The starting design is a 94-residue, three-helix minibinder against a YolD-like protein from Bacillus. Its first and third helices lie along a helical stretch of the target, while its second and third meet a target loop.

Target sequence: MNNTGVPKMKGRGMVKWQPFASMPEQFAGIKQIVEEHTKIPRPILTQDAKEEIERELLESMKLQKTIMISYYQNGQILHETVVTKVIARQTRMVFFQDLFGFTLRLKFDDIVSVD

Starting binder: SLMRVKMQLRRMIMEMIMYARMLLRMVEERGDDSEENREEIRRLEAMLRKLDELDRLLRAAGPSGNFREVLRYALRGQMRVYNAIVAAMRRMAQ

A model of the two together, with the target as the first chain:
């Protein structure tokens, strides 16, 4: 891995990698601009809404069905397309896998809706 | 300004599309019929579809009531695709 965190492709060099390698710094700068001063309070869910979410997550896990979730994090509503992998009831955590293979771990109480 | 952010995000999308297409071509040129290779193709195609979605949303967004929300959505989506491209590069380097 080079000093920018971008892996080198052996035998090919890094043609045009410089713009790509600078993207994390660009993302950080943009994040400061777009996430500042836009926080909202945590949504309040009815018990019926929570039960519907649990049912949708269970179906996703059983069928390995792709779903779109909305969740509250750091004063914002975020959206992800995922498959439910594990529901850990003892810790009230849900583990998802996104379309790119990454794990997303959320508290059940942070999930706001399932499409 | 938020318009400069939009333009910068769109430029970064085009750059990421170029890299994802290059990686997809490299994986396809292997001629490898393994499940691992087919899954890598599927992941790269999902990255390209996501980048196209984000560019469409950005192109439609203007300085109106939800402009900042669209920019945040696009930023997060791009960051996730960026990480996915880096992971794919690491797998190819092995």
């Amino acid at each position: 891995m080079n000093n920018t965190g971008v892996p080198k492709m052996k035998g090919r060099g890094m043609v045009k990698w410089q713009p790509f390698a600078s993207m994390p710094e660009q993302f950080a700068g943009i994040k400061q601009i777009v996430e500042e001063h836009t926080k909202i309070p945590r949504p309040i869910l009815t018990q019926d809404a929570k039960e519907e979410i649990e049912r949708e997550l269970l179906e996703s896990m059983k069928l390995q069905k792709t779903i779109m979730i909305s969740y509250y994090q750091n004063g914002q509503i975020l959206h992800e397309t995922v498959v439910t992998k594990v529901i850990a009831r003892q810790t009230r955590m849900v583990f998802f896998q996104d379309l790119f293979g990454f794990t997303l771990r959320l508290k059940f109480d942070d999930i706001v809706s399932v499409d | 300004s938020l318009m400069r952010v939009k333009m910068q995000l769109r430029r970064m999308i085009m750059e990421m599309i170029m890299y994802a297409r290059m990686l997809l071509r490299m994986v396809e040129e292997r001629g490898d019929d393994s499940e691992e290779n087919r899954e890598e193709i599927r992941r790269l195609e999902a990255m390209l579809r996501k980048l196209d979605e984000l560019d469409r949303l950005l192109r439609a967004a203007g300085p109106s009531g939800n402009f900042r929300e669209v920019l945040r959505y696009a930023l997060r989506g791009q960051m996730r695709v960026y990480n996915a491209i880096v992971a794919a590069m690491r797998r190819m380097a092995q």

The helical stretch presents Phe20, Met23, Phe27, Ile30 and Val34, and the loop region offers Phe100 and Phe102. All structures and binding outcomes here are computed, not measured. Each design edits the parent, the best binder so far, and its edits are dropped unless it becomes the new parent.

## Design 1: Positions 15, 43 and 79

The binder's Glu15, Arg43 and Met79 touch target Met23, Phe100 and Phe27, respectively. Would Glu15 to Val, Arg43 to Tyr and Met79 to Tyr make the binder better?

Prediction: Probably not; it looks far worse. No reliable complex emerges, so contacts cannot explain the loss.

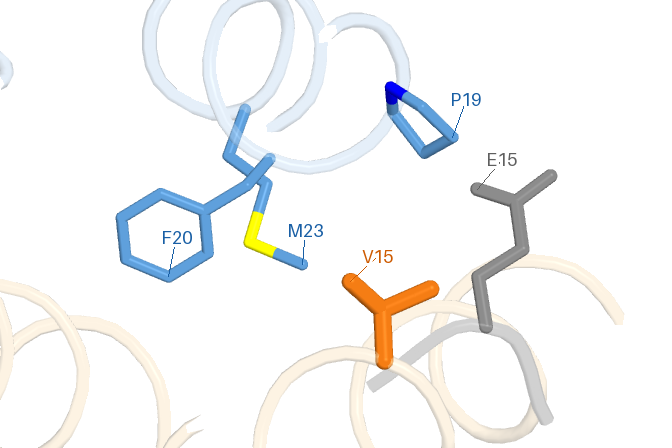
Glu15 to Val (old side chain gray, new orange), with target Pro19, Phe20 and Met23 in blue. These views use one predicted model apiece and draw its polar contacts as dashes; the discussion ignores those that don't recur across predictions.

## Design 2: Three arginines

Binder Arg80 forms salt bridges with target Glu80 and Asp98, Arg43 touches target Phe100, and Arg90 meets target Met1 and Pro7. Do Arg43 to Val, Arg80 to Val and Arg90 to Leu make this binder stickier?

Prediction: No, less sticky. Neither valine holds a contact, and Leu90 keeps only target Pro7. The lost charge pairing plausibly contributes.

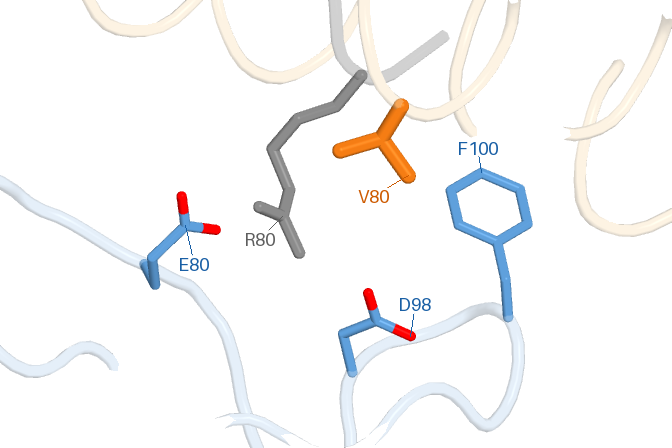
Arg80 to Val, with target Glu80, Asp98 and Phe100.

## Design 3: Positions 15 and 68

Binder Glu15 touches target Met23, while Arg68 meets target Val34 and hydrogen-bonds to the backbone of target Ile33. With Glu15 to Leu and Arg68 to Met, is binding tightened or loosened?

Prediction: Seemingly neither. Leu15 adds target Lys16, Pro19 and Phe20, while Met68 trades the hydrogen bond for target His37 and Thr38. Gains and losses may cancel.

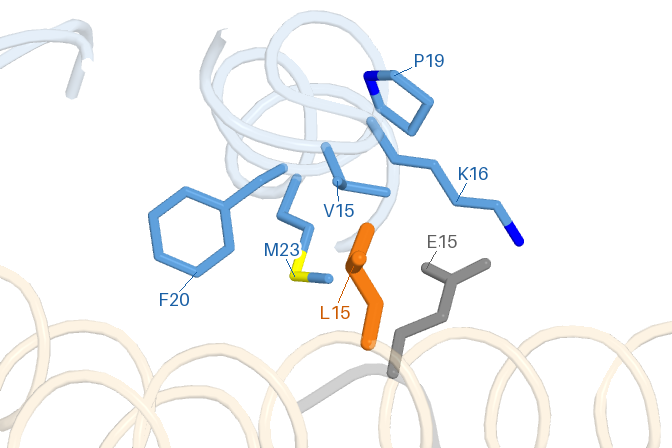
Glu15 to Leu, with target Lys16, Pro19, Phe20 and Met23.

## Design 4: Positions 15, 19 and 81

Binder Tyr19 lies against target Trp17 and Phe20 and hydrogen-bonds to the target's Lys16 backbone. Binder Glu15 and Val81 touch target Met23 and Phe100, respectively. Does binding get worse or better with Glu15 to Tyr, Tyr19 to Met and Val81 to Met?

Prediction: Worse, most likely. Met19 lacks the hydrogen bond. Met81 keeps target Phe100 but binder Ala84 loses it, perhaps through crowding.

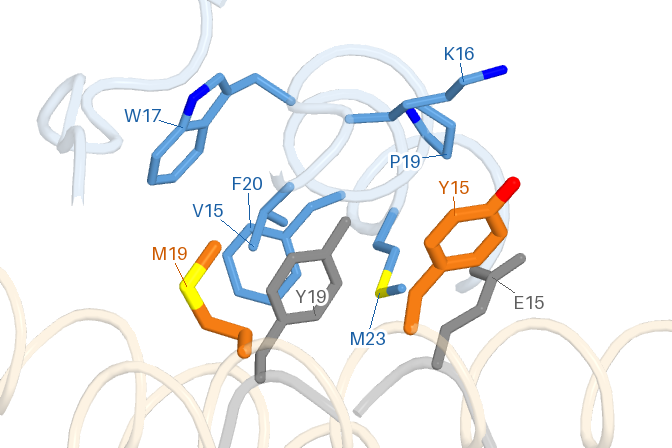
Tyr19 to Met and Glu15 to Tyr, with target Lys16, Trp17, Phe20 and Met23.

## Design 5: Positions 12, 43 and 79

Binder Met12 nestles among target Met23, Gln26 and Phe27, while Arg43 touches target Phe100 and Met79 target Phe27. Do Met12 to Ile, Arg43 to Trp and Met79 to Leu cost any binding?

Prediction: Yes, a great deal is lost. The binder's placement becomes uncertain, leaving the cause unclear.

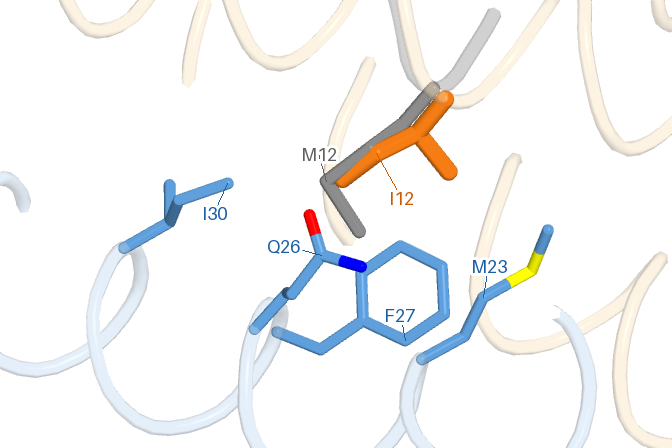
Met12 to Ile, with target Met23, Gln26, Phe27 and Ile30.

## Design 6: Positions 15 and 90

Binder Glu15 rests on target Met23, and Arg90 on target Met1 and Pro7. Would Glu15 to Asp and Arg90 to Phe improve the binder?

Prediction: Probably not; it looks unchanged. Both replacements keep the same partners, suggesting that position 90 needs no positive charge.

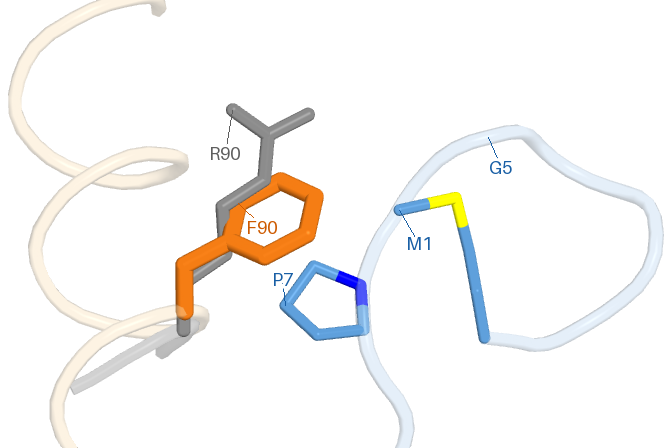
Arg90 to Phe, with target Met1, Gly5 and Pro7.

## Design 7: Along the third helix

Binder Arg68 and Leu71 touch target Val34, with Arg68 also bonding to the target backbone. Binder Ile85 meets target Phe20. Do Arg68 to Leu, Leu71 to Arg and Ile85 to Leu make the binder stickier?

Prediction: No, far less sticky. There is no dependable complex to inspect, though placing a charge against a hydrophobic valine could be costly.

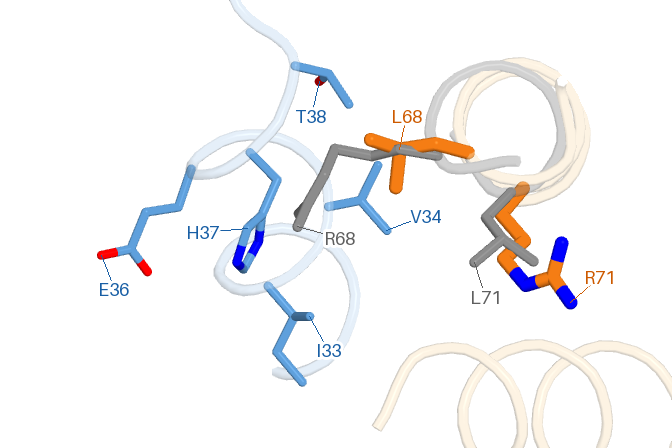
Arg68 to Leu and Leu71 to Arg, with target Ile33, Val34 and His37.

## Design 8: Positions 19 and 81

Binder Tyr19 engages target Lys16, Trp17 and Phe20, and Val81 touches target Phe100. With Tyr19 to Leu and Val81 to Met, does binding tighten or loosen?

Prediction: It loosens, by the look of it. Leu19 keeps only target Phe20, and binder Tyr82 loses its hydrogen bond to that residue's backbone. Met81 still touches target Phe100, but its presence in design 4 also makes it a suspect.

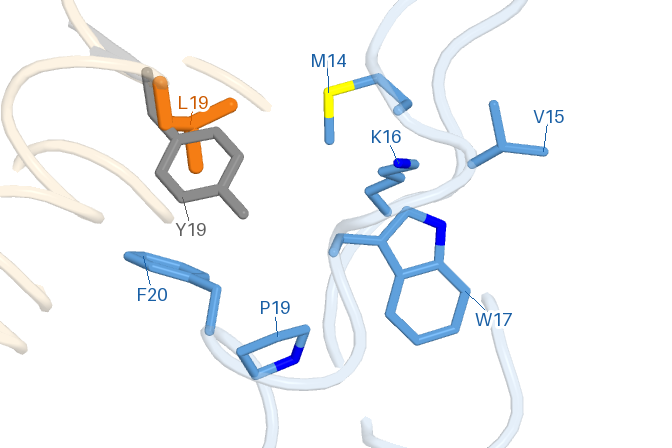
Tyr19 to Leu, with target Lys16, Trp17 and Phe20.

## Design 9: Along the first helix

Binder Gln8 hydrogen-bonds to target Gln26, Glu15 touches target Met23, and Met26 meets target Met9 and Arg12. Is binding worse or better with Gln8 to Met, Glu15 to Met and Met26 to Glu?

Prediction: Most likely neither. Glu26 gains a salt bridge to target Arg12 and Met15 adds target Pro19, possibly offsetting the hydrogen bond lost at position 8.

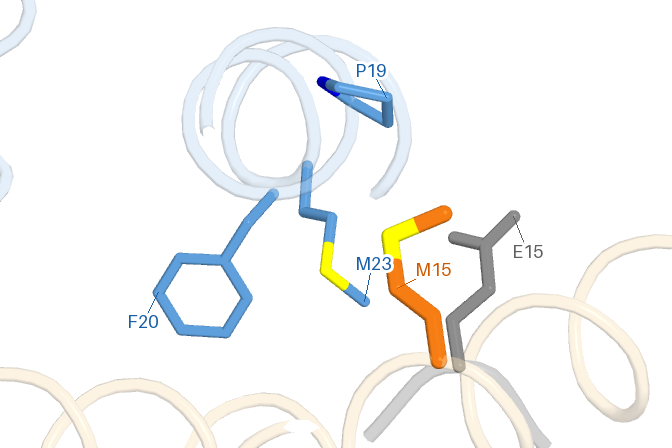
Glu15 to Met, with target Pro19, Phe20 and Met23.

## Design 10: Larger side chains

Binder Arg72 touches target Val34, Glu35 and Thr38; Ala84 meets target Phe100 and Phe102; and Met89 contacts target Pro7, Met9, Trp17 and Phe20. Do Arg72 to Trp, Ala84 to Ile and Met89 to Trp cost us anything?

Prediction: Yes, binding falls sharply. No convincing bound arrangement appears. Excess bulk is a possible cause, but no single edit can be blamed.

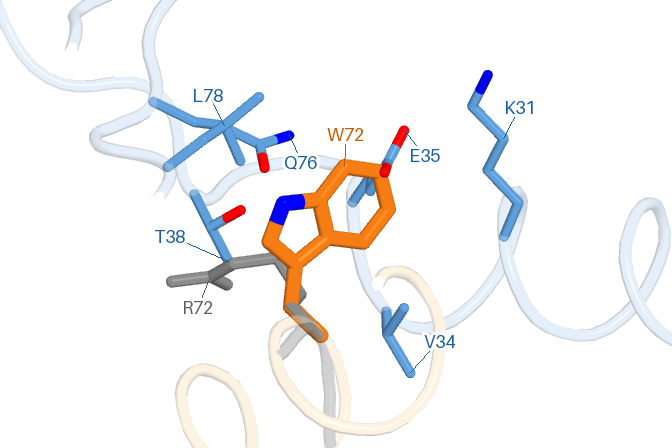
Arg72 to Trp laid onto the parent's pose, with target Val34, Glu35 and Thr38.

## Design 11: Positions 19 and 79

Binder Tyr19 contacts target Lys16, Trp17 and Phe20, and Met79 leans on target Phe27. Would Tyr19 to Val and Met79 to Glu make the binder better?

Prediction: Probably not; it looks about the same. Val19 retains only target Phe20. Glu79 keeps target Phe27 and adds a salt bridge to target Lys31, which may compensate.

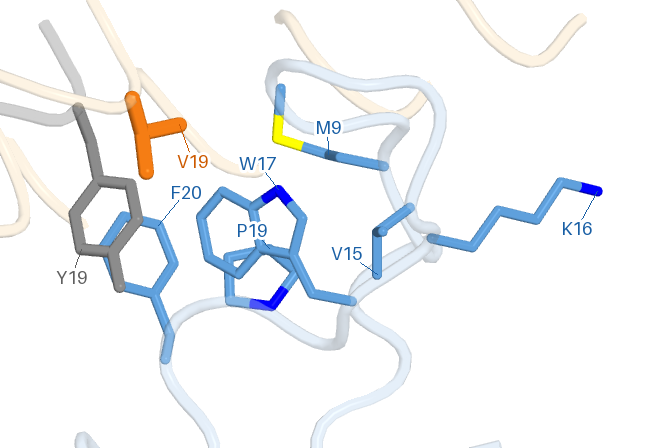
Tyr19 to Val, with target Lys16, Trp17 and Phe20.

## Design 12: Positions 15, 81 and 89

Binder Glu15 touches target Met23, Val81 meets target Phe100, and Met89 sits among target Pro7, Met9, Trp17 and Phe20. Do Glu15 to Ile, Val81 to Ala and Met89 to Arg make the binder stickier?

Prediction: No, less sticky. Ile15 gains contacts, but Ala81 loses target Phe100, and Arg89 leaves its cluster for target Met14. Alanine may be too short, and arginine too polar for that hydrophobic patch.

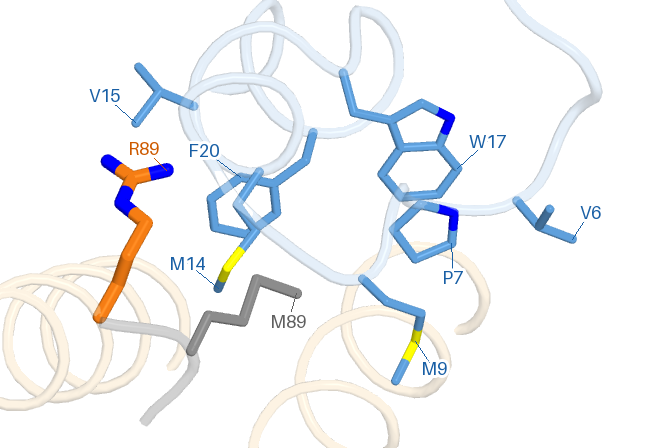
Met89 to Arg, with target Pro7, Met9, Met14, Trp17 and Phe20.

## Design 13: Positions 16 and 76

Binder Met16 touches target Met23, and Arg76 lies against target Leu78. With Met16 to Leu and Arg76 to His, is binding tightened or loosened?

Prediction: Greatly tightened, by the look of it, and this becomes the parent. Leu16 keeps target Met23, while His76 hydrogen-bonds to target Glu80. That bond may help, as may having less flexible side chains to immobilize on binding, but the two edits cannot be separated.

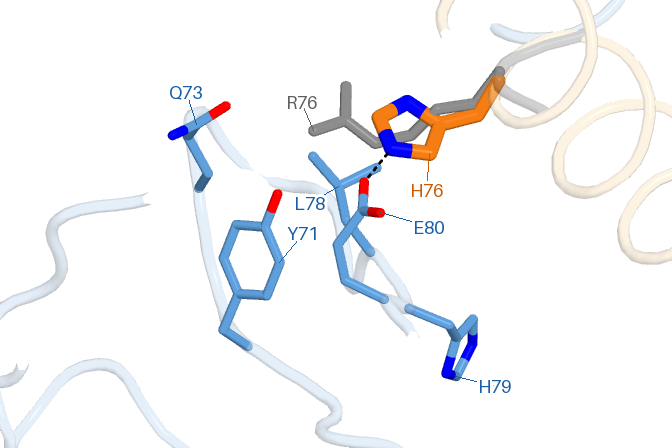
Arg76 to His, with target Leu78, His79 and Glu80.

## Design 14: Positions 15, 82 and 83

Binder Glu15 now only grazes target Pro19 and Met23, and Asn83 touches target Phe102. Binder Tyr82 sits among target Phe20, Met23, Pro24 and Phe27, bonding to the Phe20 backbone. Does binding get worse or better with Glu15 to Ile, Tyr82 to Phe and Asn83 to Ala?

Prediction: Better, most likely, so all three join the parent. Ile15 settles against target Pro19, Phe20 and Met23. Phe82 keeps the ring contacts without the hydrogen bond, and Ala83 still meets target Phe102. Less polar side chains plausibly suit these oily surfaces.

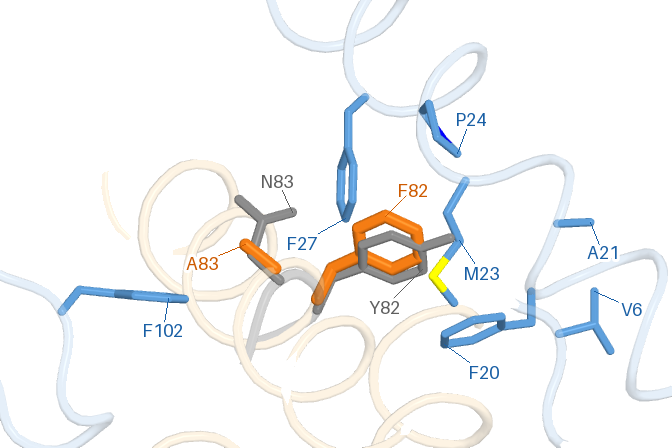
Tyr82 to Phe and Asn83 to Ala, with target Phe20, Met23, Phe27 and Phe102.

## Design 15: Positions 72 and 78

Binder Arg72 touches target Val34, Glu35 and Thr38 and hydrogen-bonds to target Gln76. Binder Gln78 meets target Phe27. Do Arg72 to Pro and Gln78 to Leu cost any binding?

Prediction: Yes, binding weakens. Leu78 keeps its partner, but Pro72 loses the hydrogen bond and target Glu35. Proline, lacking a backbone amide hydrogen, may also disturb the helix.

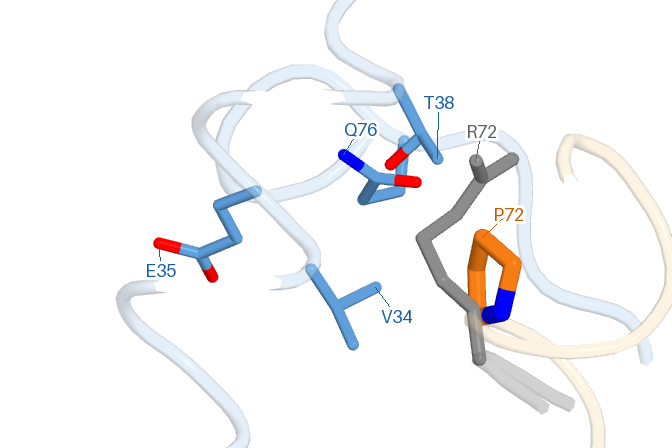
Arg72 to Pro, with target Val34, Glu35, Thr38 and Gln76.

## Design 16: Positions 16, 86 and 87

Binder Leu16 touches target Phe20 and Met23, Val86 meets target Phe20, and Ala87 meets target Phe102. Would Leu16 to Phe, Val86 to Met and Ala87 to Gly improve the binder?

Prediction: Probably not; it looks worse. Phe16 adds target Phe27 and Met86 adds target Pro7, but Gly87 loses target Phe102. Crowding, or glycine's tendency to loosen helices, may outweigh the additions.

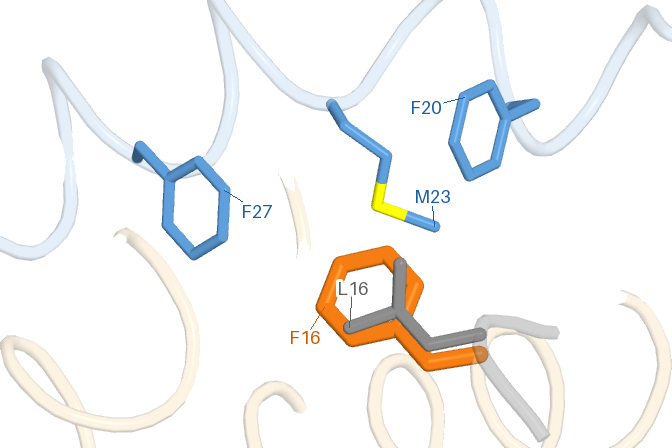
Leu16 to Phe, with target Phe20, Met23 and Phe27.

## Design 17: Positions 29 and 82

Binder Glu29 has no consistent partner, while Phe82 contacts target Phe20, Met23, Pro24 and Phe27. Do Glu29 to Asp and Phe82 to Tyr make the binder stickier?

Prediction: No, about equally sticky. Tyr82 regains its backbone hydrogen bond and adds target Val6. The hydroxyl seems optional, hinting that design 14 owed more to its other edits.

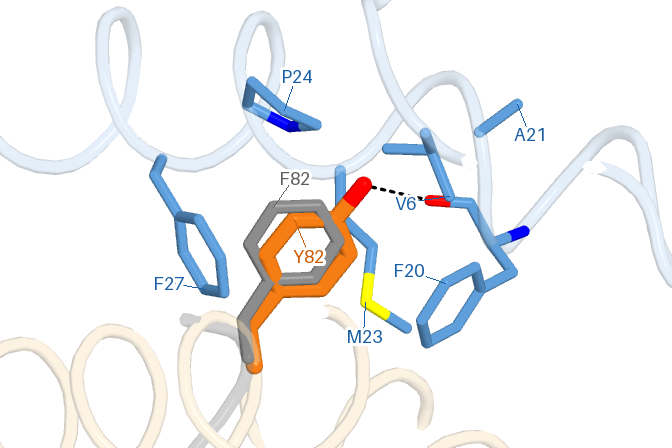
Phe82 to Tyr, with target Val6, Phe20, Met23, Pro24 and Phe27.

## Design 18: Positions 78 and 82

Binder Gln78 and Phe82 share target Phe27, with Phe82 also reaching target Phe20, Met23 and Pro24. With Gln78 to Leu and Phe82 to Tyr, does binding tighten or loosen?

Prediction: Seemingly neither. Both keep their partners, and Tyr82 again bonds to the target backbone. Leu78 appears tolerated, which points to proline as the problem in design 15.

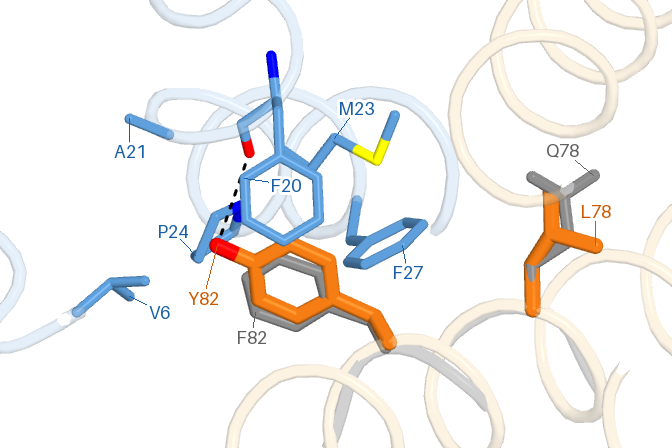
Phe82 to Tyr and Gln78 to Leu, with target Phe20, Met23, Pro24 and Phe27.

## Design 19: Positions 73 and 78

Binder Tyr73 rests against target His79, and Gln78 against target Phe27. Is binding worse or better with Tyr73 to Asp and Gln78 to Leu?

Prediction: Worse, most likely. Leu78 holds its contact, but Asp73 only brushes target His79. Since leucine was tolerated in design 18, replacing the broad ring with a short acid is the likelier cause.

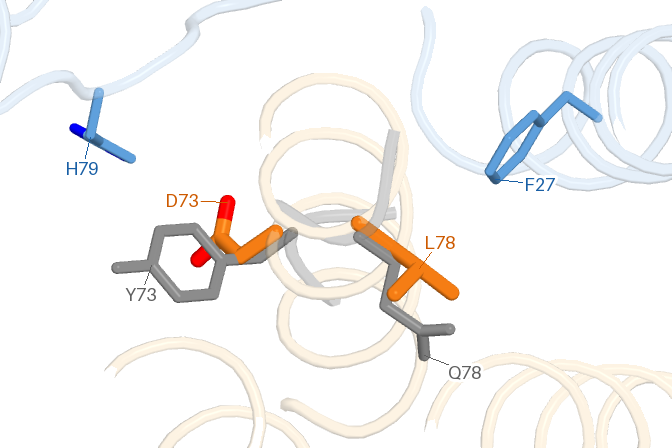
Gln78 to Leu and Tyr73 to Asp, with target Phe27 and His79.

## What this target wants

The best binder is design 14, predicted to bind far better than the start. It carries Glu15 to Ile, Met16 to Leu, Arg76 to His, Tyr82 to Phe and Asn83 to Ala.

Final binder: SLMRVKMQLRRMIMILIMYARMLLRMVEERGDDSEENREEIRRLEAMLRKLDELDRLLRAAGPSGNFREVLRYALHGQMRVFAAIVAAMRRMAQ

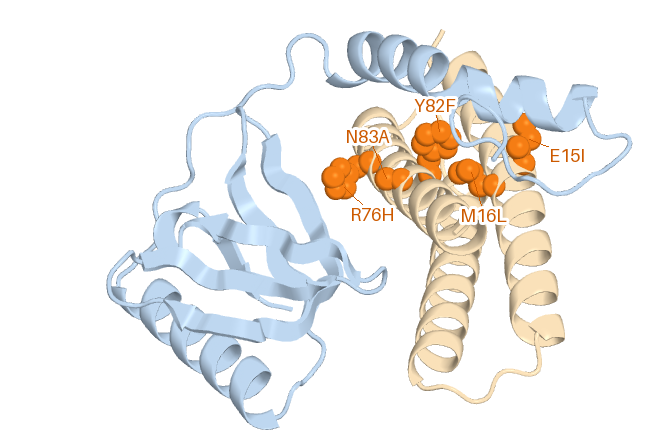
The final complex, with the target pale blue, the binder pale orange and side chains that differ from the start as orange spheres.

The predictions favor hydrophobic cover for target Phe20, Met23 and Phe27, supplied by binder Met12, Ile15, Leu16, Ile85, Val86, Met89 and either Phe or Tyr at 82. Against target Phe100 and Phe102, they favor the binder's compact Val81, Ala83, Ala84 and Ala87.

Around these patches, the favored binder keeps Arg80 paired with target Glu80 and Asp98, Arg72 bonded to target Gln76, and Tyr73 against target His79. Binder His76 and Leu16 together bring the largest predicted gain, although in the final complex the histidine rests on target Leu78 without its earlier hydrogen bond.

The predictions argue against proline or glycine in the binder's third helix, charge at 71, 73 or 89, resizing Val81, enlarging Ala84 and removing Arg80. Every design that replaces binder Arg43 also fares worse. Each warning comes from combined edits, so each remains an inference.